# Editing a minibinder against an anti-sigma factor antagonist

The target is an anti-sigma factor antagonist from Salinispora arenicola, possibly one domain of it.

Target sequence: MGKRGDRFYIEVSERGRVVDVRATGEVDIATVGALRSVLWAAPADSVLRLDLTGVRVLSAAGVRALVAAHLRLRAGGGELVLVRPGPTVARVLRATGLHRVVRVVTDAPDPIADRALIAA

Starting design, 89 residues: SILVIRFPRPFAEFGKINLEFEQELEKAKKEELEKLKKKYEKKRKDLFKRAMKKLKKKGASEEELQQLRNQYLWFMRMARRMFEYFKSQ

Modelled complex:
């Protein structure tokens, strides 16, 4: 958790070709620029796992940011994976159709990390 | 290796500058890209200088000053990735 005064923050962890990002707070016009910058942290050939557990609001600007990241990563041979969206965000993903083109994971640890260990 | 980046509300302006940069890169012709890069490098640098002066006047700790430097460098790196992507299109 961030400090009481923080409305929005992002945590990034890199391990090989996997970039884990966790966003906390509201994704709206005031915060989407920071989110977009963080999505650029992932090289185009990487798997970016965006943890949405702490995201309470995902606005249209936020959805557009996710679409842009999806297209960039796909073009580069990577992938955007959305992890643990809460009920409100999940409803937005369904209403926009984004869940049909971007992988959504709701419960298990990311199998990409396990595949990296096994593929050797 | 975990890198935690916190964007307190007062520093969201770096994100706003980078969003504008991205939007301009998307619209630009290839010959305009270097001019846009320099323009937005100046905008980020000016914001950083103003923010650094404000923190120093408030008596901010060296840890707080270093956090601002790290955020500035991080947004510069992301902007470079944006530039290279659109240059290669």
């Amino acid at each position: 958790m961030g400090k009481r005064g923080d409305r929005f923050y992002i945590e990034v962890s890199e391990r090989g070709r996997v970039v884990d990002v966790r966003a906390t707070g509201e994704v709206d016009i005031a915060t989407v620029g920071a989110l977009r910058s963080v999505l650029w942290a992932a090289p185009a050939d990487s798997v970016l796992r965006l943890d949405l557990t702490g995201v309470r609001v995902l606005s249209a600007a936020g959805v557009r940011a996710l679409v842009a990241a999806h297209l960039r990563l796909r073009a580069g041979g990577g992938e955007l994976v959305l992890v643990r969206p809460g009920p409100t965000v999940a409803r937005v993903l369904r209403a926009t159709g984004l869940h049909r083109v971007v992988r959504v994971v709701t419960d298990a640890p990311d199998p990409i990390a396990d595949r990296a260990l096994i593929a050797a | 290796s975990i890198l935690v980046i916190r964007f307190p509300r007062p520093f969201a302006e770096f994100g706003k500058i980078n969003l504008e940069f991205e939007q301009e890169l998307e619209k630009a012709k290839k010959e305009e890209l270097e001019k846009l890069k320099k323009k937005y490098e100046k905008k980020r640098k000016d914001l950083f200088k103003r923010a650094m002066k404000k923190l120093k006047k408030k008596g901010a700790s060296e840890e707080e000053l270093q956090q601002l430097r790290n955020q500035y460098l991080w947004f510069m790196r992301m902007a470079r990735r944006m530039f290279e992507y659109f240059k290669s299109q």

All structures and binding effects here are computed, so however plausible, they remain unmeasured predictions.

The binder's first strand pairs with the target strand at V12. Its helices 1 and 3 lie against the target helix spanning G33 to A41, with several side chains gathered around target W40. Each mutant is made from, and compared with, the best design so far, called the parent.

## 1. Position 15

The edit is G to Q at position 15, in helix 1, where glycine grazes target G33 and A34. The mutant is expected to be a much weaker binder. No reliable pose emerges, perhaps because the helices approach too closely to admit a long side chain.

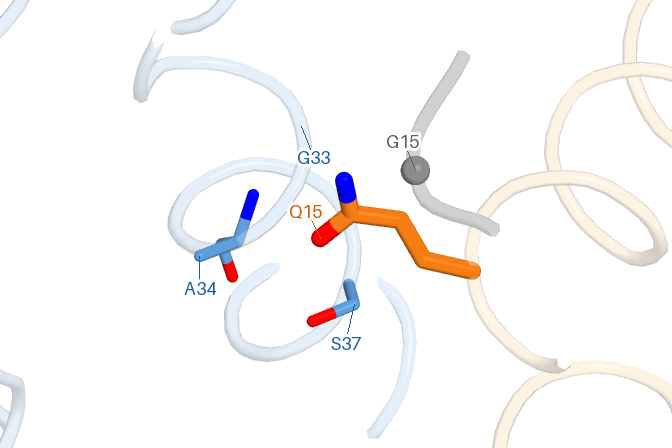
G to Q at position 15 near target G33, A34 and S37, with the old side chain gray, the new orange and target residues blue. In every panel, a dashed line is a polar contact in that particular model; the text goes by what most predictions agree on, which may be fewer bonds.

## 2. Positions 6, 15, 75 and 78

This mutant combines R to W at position 6, G to L at 15, F to N at 75 and M to H at 78. Binder R6 contacts target Y9 and salt-bridges to E11, while binder G15, F75 and M78 face the target helix. The set is predicted to be strongly deleterious. Its placement is uncertain; crowding at 15 and lost hydrophobic packing are both possible causes.

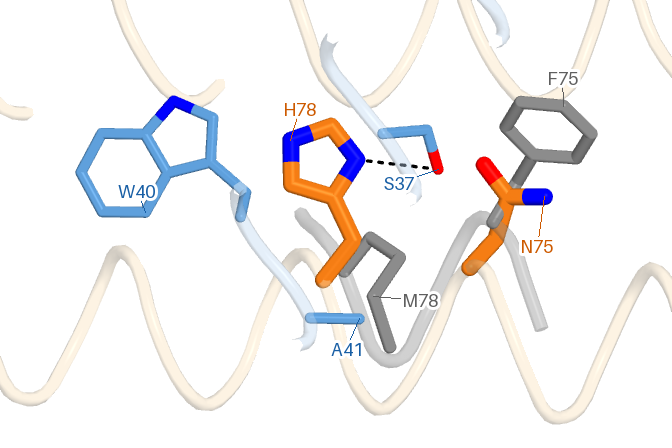
M to H at 78 and F to N at 75, with target S37, W40 and A41.

## 3. Positions 3, 9, 75 and 85

The edits are L to F at position 3, R to K at 9, F to Y at 75 and Y to F at 85. In that order, the old residues touch target V12, R7, S37, and W40 with R72. Together the edits are predicted to weaken binding. Binder F3 adds packing against target V12, but K9 makes no stable contact and M78 leaves target W40. No single edit can be blamed.

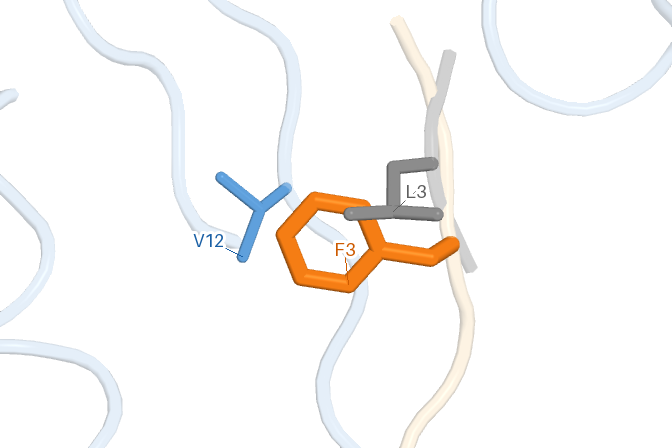
L to F at position 3, beside target V12.

## 4. Position 22

Binder E22, in helix 1, salt-bridges to target R36 and both hydrogen-bonds and stacks against W40. Changing E to D at position 22 is computed to be highly unfavorable, leaving no dependable pose. Aspartate keeps the charge but is one methylene shorter, so reach probably matters.

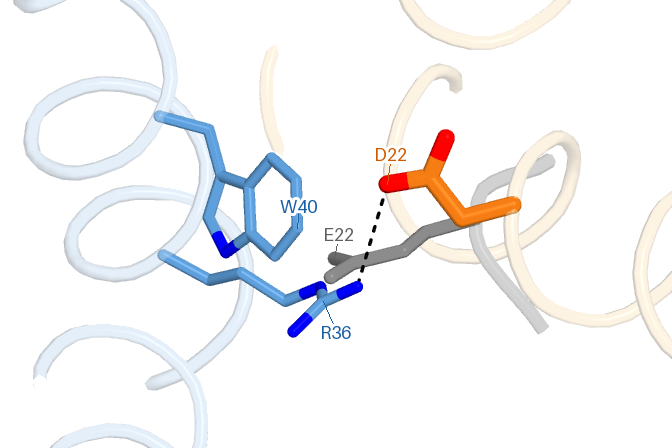
E to D at position 22, with target R36 and W40.

## 5. Position 3

The edit is L to E at position 3, whose backbone hydrogen-bonds to that of target V12. It is predicted to improve binding, and the mutant becomes the parent. Glutamate keeps the same bond and adds nothing, so the contacts leave the gain unexplained.

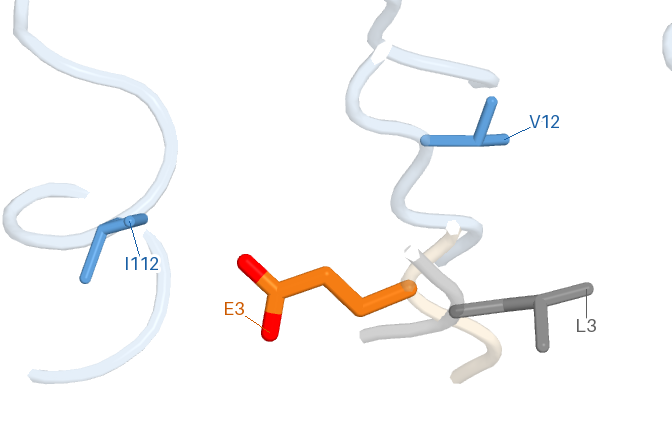
L to E at position 3, with target V12 and I112.

## 6. Positions 3 and 8

E to V at position 3 accompanies P to K at 8. Binder E3 pairs with target V12, and P8 brushes target D6. The pair is predicted to be deleterious. Strand pairing survives and binder R77 gains a salt bridge to target E14, but binder W74 loses target S37 and V38, and M78 loses W40. That looser packing may explain the drop.

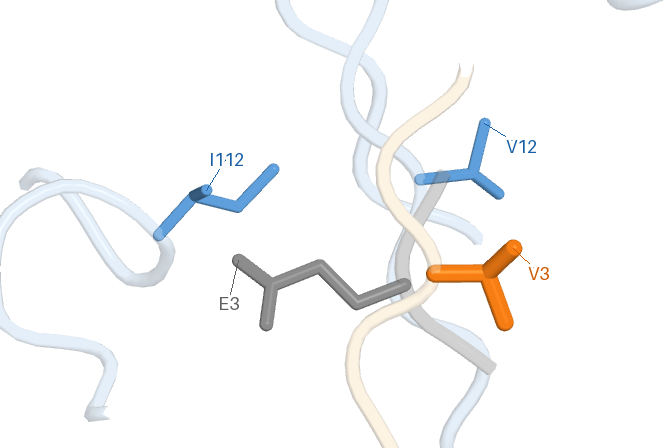
E to V at position 3, with target V12 and I112.

## 7. Position 82

Binder M82, in helix 3, rests against target W40. M to Y at position 82 is predicted to impair binding severely. The complex cannot be modelled reliably, suggesting that a rigid ring fits poorly where flexible methionine sits.

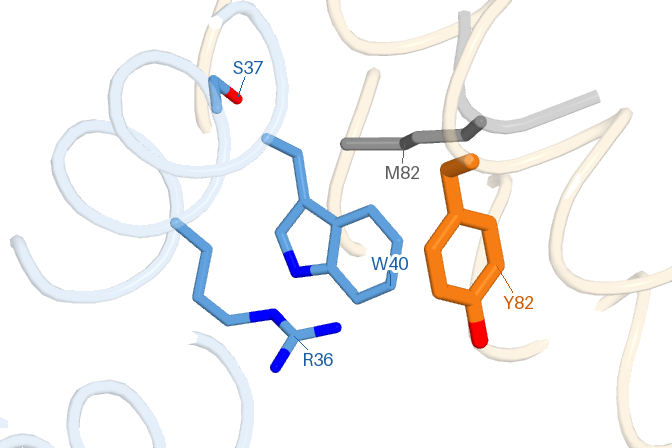
M to Y at position 82, with target R36, S37 and W40.

## 8. Positions 11 and 74

The edits are F to Y at position 11, which contacts target A34, and W to F at 74, which contacts target S37 and V38. This mutant is expected to be a stronger binder and is carried forward. Binder Y11 adds target F8 and T31, F74 keeps V38, and F75 now reaches A34. Broader packing may be responsible, though the two edits are not separated.

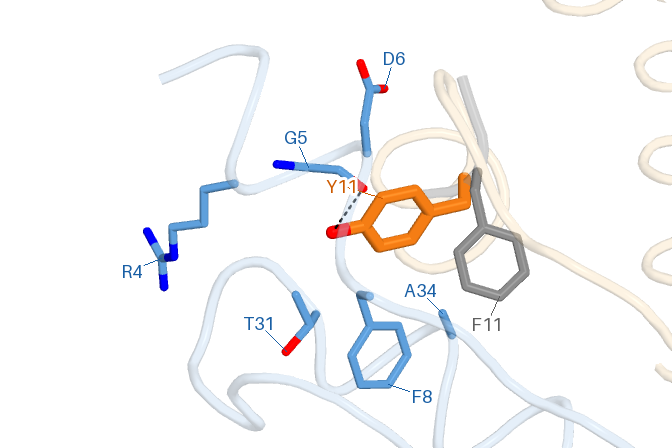
F to Y at position 11, with target residues including F8, T31 and A34.

## 9. Position 11

Binder Y11 lies against target F8, T31 and A34. Y to L at position 11 is predicted to be beneficial, giving a new parent. The pose shifts: leucine contacts target F8, Y9, I10 and A34, and binder I5 and F7 form backbone bonds with target V12 and I10. The smaller side chain may let the strands settle together.

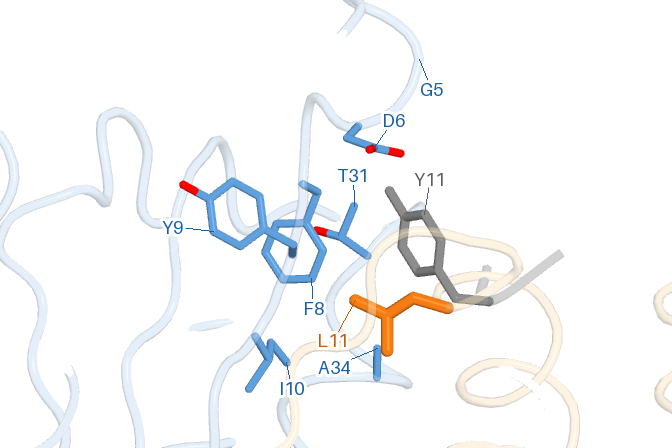
Y to L at position 11, with target residues including F8, Y9, I10 and A34.

## 10. Positions 5, 8, 47 and 88

The edits are I to L at position 5, P to K at 8, L to Y at 47 and S to A at 88. Binder I5 pairs with target V12 and P8 skims target Y9; the others make no lasting target contact. The combination is computed to be favorable, and all four are kept. Binder L5 now pairs with target I10, replacing F7, and E3 pairs with V12. This changed register may help, but which edit drives it is unknown.

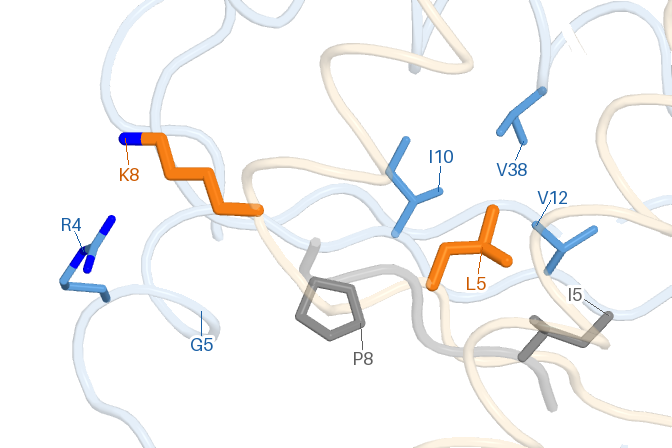
I to L at 5 and P to K at 8 near target R4, G5, I10, V12 and V38, with the old binder overlaid on the new pose.

## 11. Positions 75 and 85

F to Y at position 75 joins Y to E at 85. Binder F75 contacts target A34 and S37, while Y85 contacts target W40 and R72. The mutant is predicted to weaken binding sharply. Both positions keep their partners, and E85 even salt-bridges to R72. Losing the ring at 85 or adding a hydroxyl at 75 could outweigh that bridge.

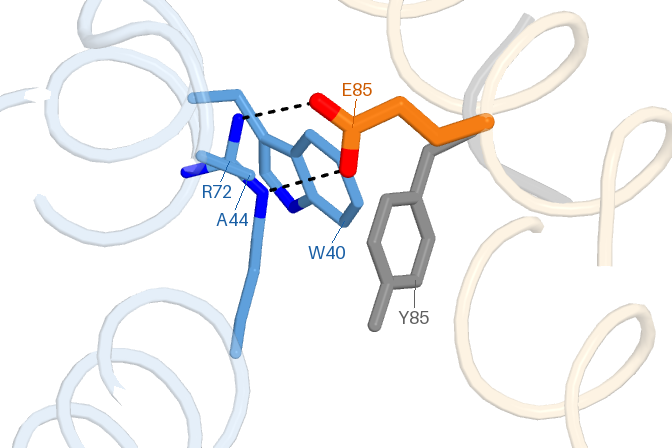
Y to E at position 85, with target W40, A44 and R72.

## 12. Position 2

The edit is I to T at position 2, a loop residue only lightly touching target V12 and S13. It is predicted to be neutral, so the parent stays. Threonine hydrogen-bonds to target R115, but a peripheral bond probably competes with water and gains little.

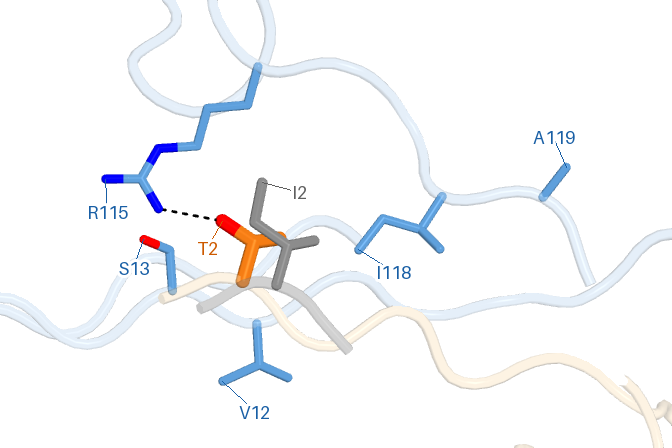
I to T at position 2, with target residues including V12, S13 and R115.

## 13. Position 74

Binder F74 now sits against target V12 and V38. F to Y at position 74 is computed to be strongly unfavorable. Tyrosine keeps only V38, while binder M78 loses its packing and R81 its hydrogen bond at target W40. The hydroxyl likely suits this hydrophobic patch poorly and displaces helix 3.

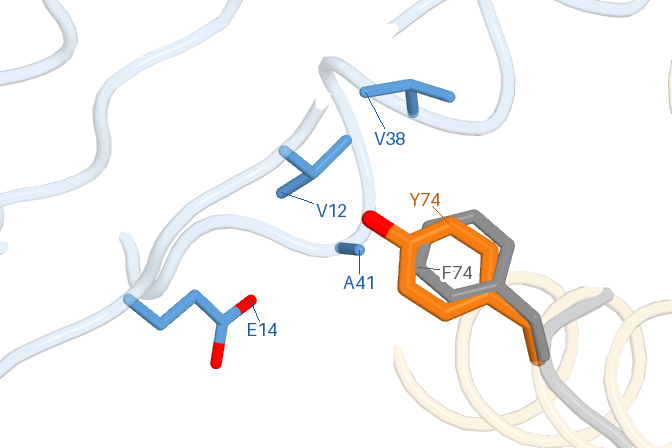
F to Y at position 74, with target V12, E14, V38 and A41.

## 14. Position 85

The edit is Y to R at position 85, replacing the ring against target W40 and R72. A much weaker binder is expected. Arginine still contacts W40 and bonds to its backbone, but sits near the positive R72, and binder R81 loses its hold on W40. Charge repulsion and the missing ring may both contribute.

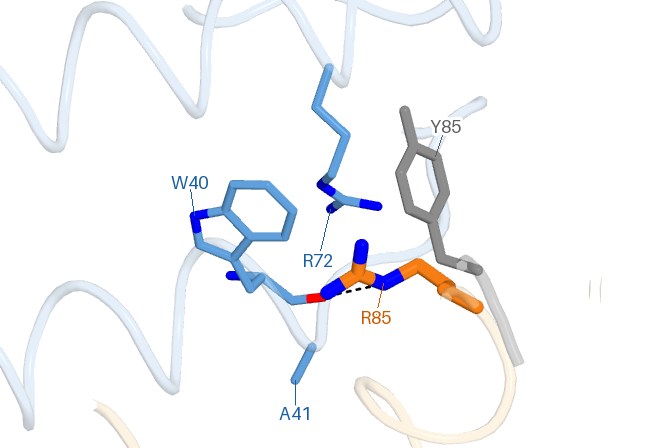
Y to R at position 85, with target W40, A41 and R72.

## 15. Position 86

Binder F86 also leans on target W40. F to L at position 86 is predicted to leave binding about unchanged, and is not kept. Leucine falls away from the target, and binder E22 and R81 lose contacts with W40; why this costs so little is unclear.

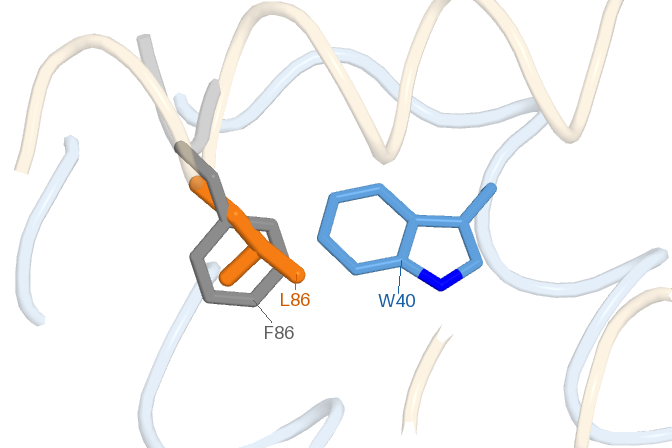
F to L at position 86, beside target W40.

## 16. Positions 2, 6, 64 and 85

This mutant has I to T at position 2, R to K at 6, E to D at 64 and Y to W at 85. Binder I2 and R6 graze the target strand, E64 has no regular target partner, and Y85 contacts target W40 and R72. The set is predicted to be neutral, and the parent stands. Binder T2 and K6 remain marginal, while W85 keeps both partners, suggesting another aromatic can serve there.

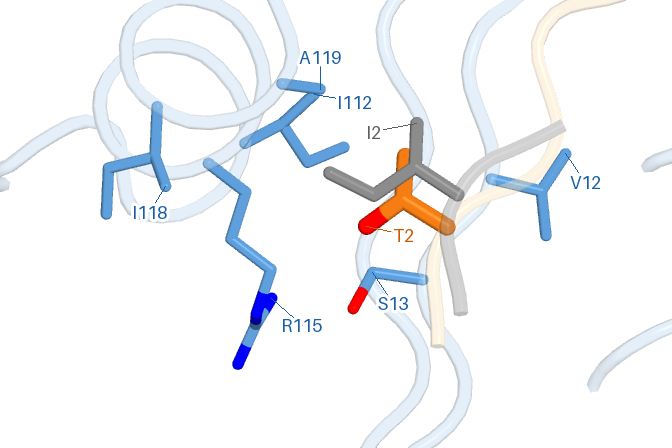
I to T at position 2, with target V12, S13, I112, R115, I118 and A119.

## 17. Position 12

In helix 1, binder A12 just reaches target A30. A to I at position 12 is predicted to strengthen binding, and is adopted. Isoleucine packs against target T31, and binder K8 gains contact with target F8 and a hydrogen bond to the D6 backbone. The larger hydrophobic group probably fills spare room.

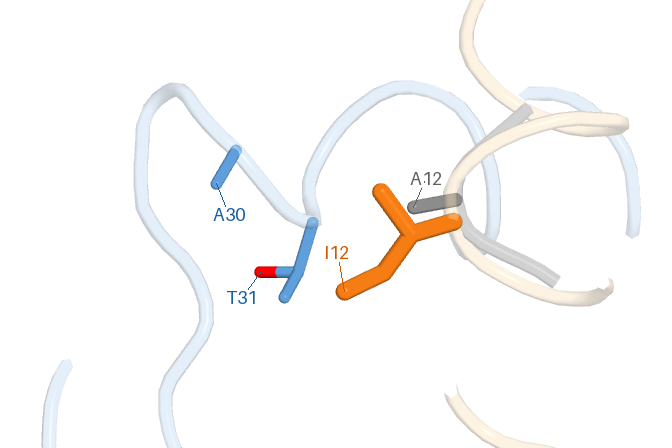
A to I at position 12, with target A30 and T31.

## 18. Position 86

The edit is F to Y at position 86, against target W40. It is computed to be neither favorable nor unfavorable, so phenylalanine stays. Tyrosine keeps the contact, consistent with a tolerant edge position.

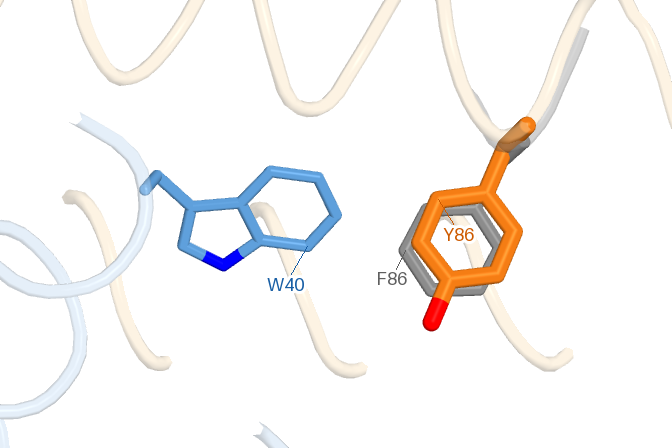
F to Y at position 86, beside target W40.

## 19. Position 1

Binder S1 hovers near target V12, S13 and E14. S to G at position 1 is predicted to be neutral and is not retained. Glycine makes the same faint contacts, so the serine side chain seems dispensable.

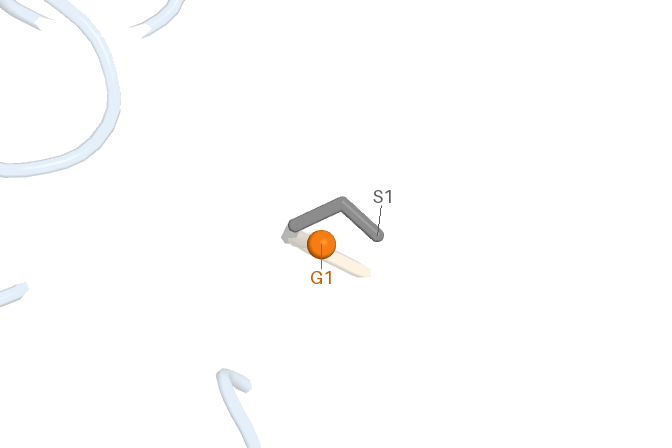
S to G at position 1, with no target residue close enough to draw.

## What this target wants

The best design is mutant 17, with a confidently modelled interface and far stronger predicted binding than the start. Its differences from the start are E3, L5, K8, L11, I12, Y47, F74 and A88.

Final sequence: SIEVLRFKRPLIEFGKINLEFEQELEKAKKEELEKLKKKYEKKRKDYFKRAMKKLKKKGASEEELQQLRNQYLFFMRMARRMFEYFKAQ

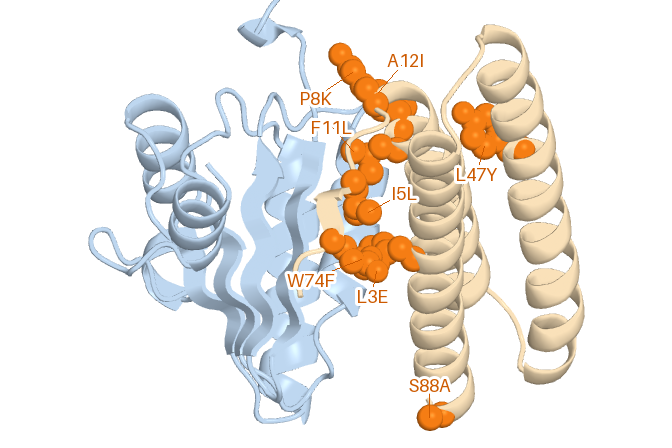
The final complex, target pale blue and binder pale orange, with side chains that differ from the start as orange spheres.

The predictions favor a binder strand pairing with target V12 and I10 through positions 3 and 5, with glutamate preferred to leucine at 3. In helix 1, they favor leucine at 11 against target F8 to I10, isoleucine at 12 against T31, glycine at 15, and a glutamate at 22 long enough to reach target R36 and W40.

In helix 3, they favor phenylalanine at 74 against target V12 and V38. Around target W40, the favored design keeps binder M78, R81, M82 and an aromatic at 85. Binder positions 1, 2 and 86 appear tolerant. The changes to avoid are a large side chain at 15, a shorter acid at 22, tyrosine at 74 or 82, and arginine, or probably any charge, at 85.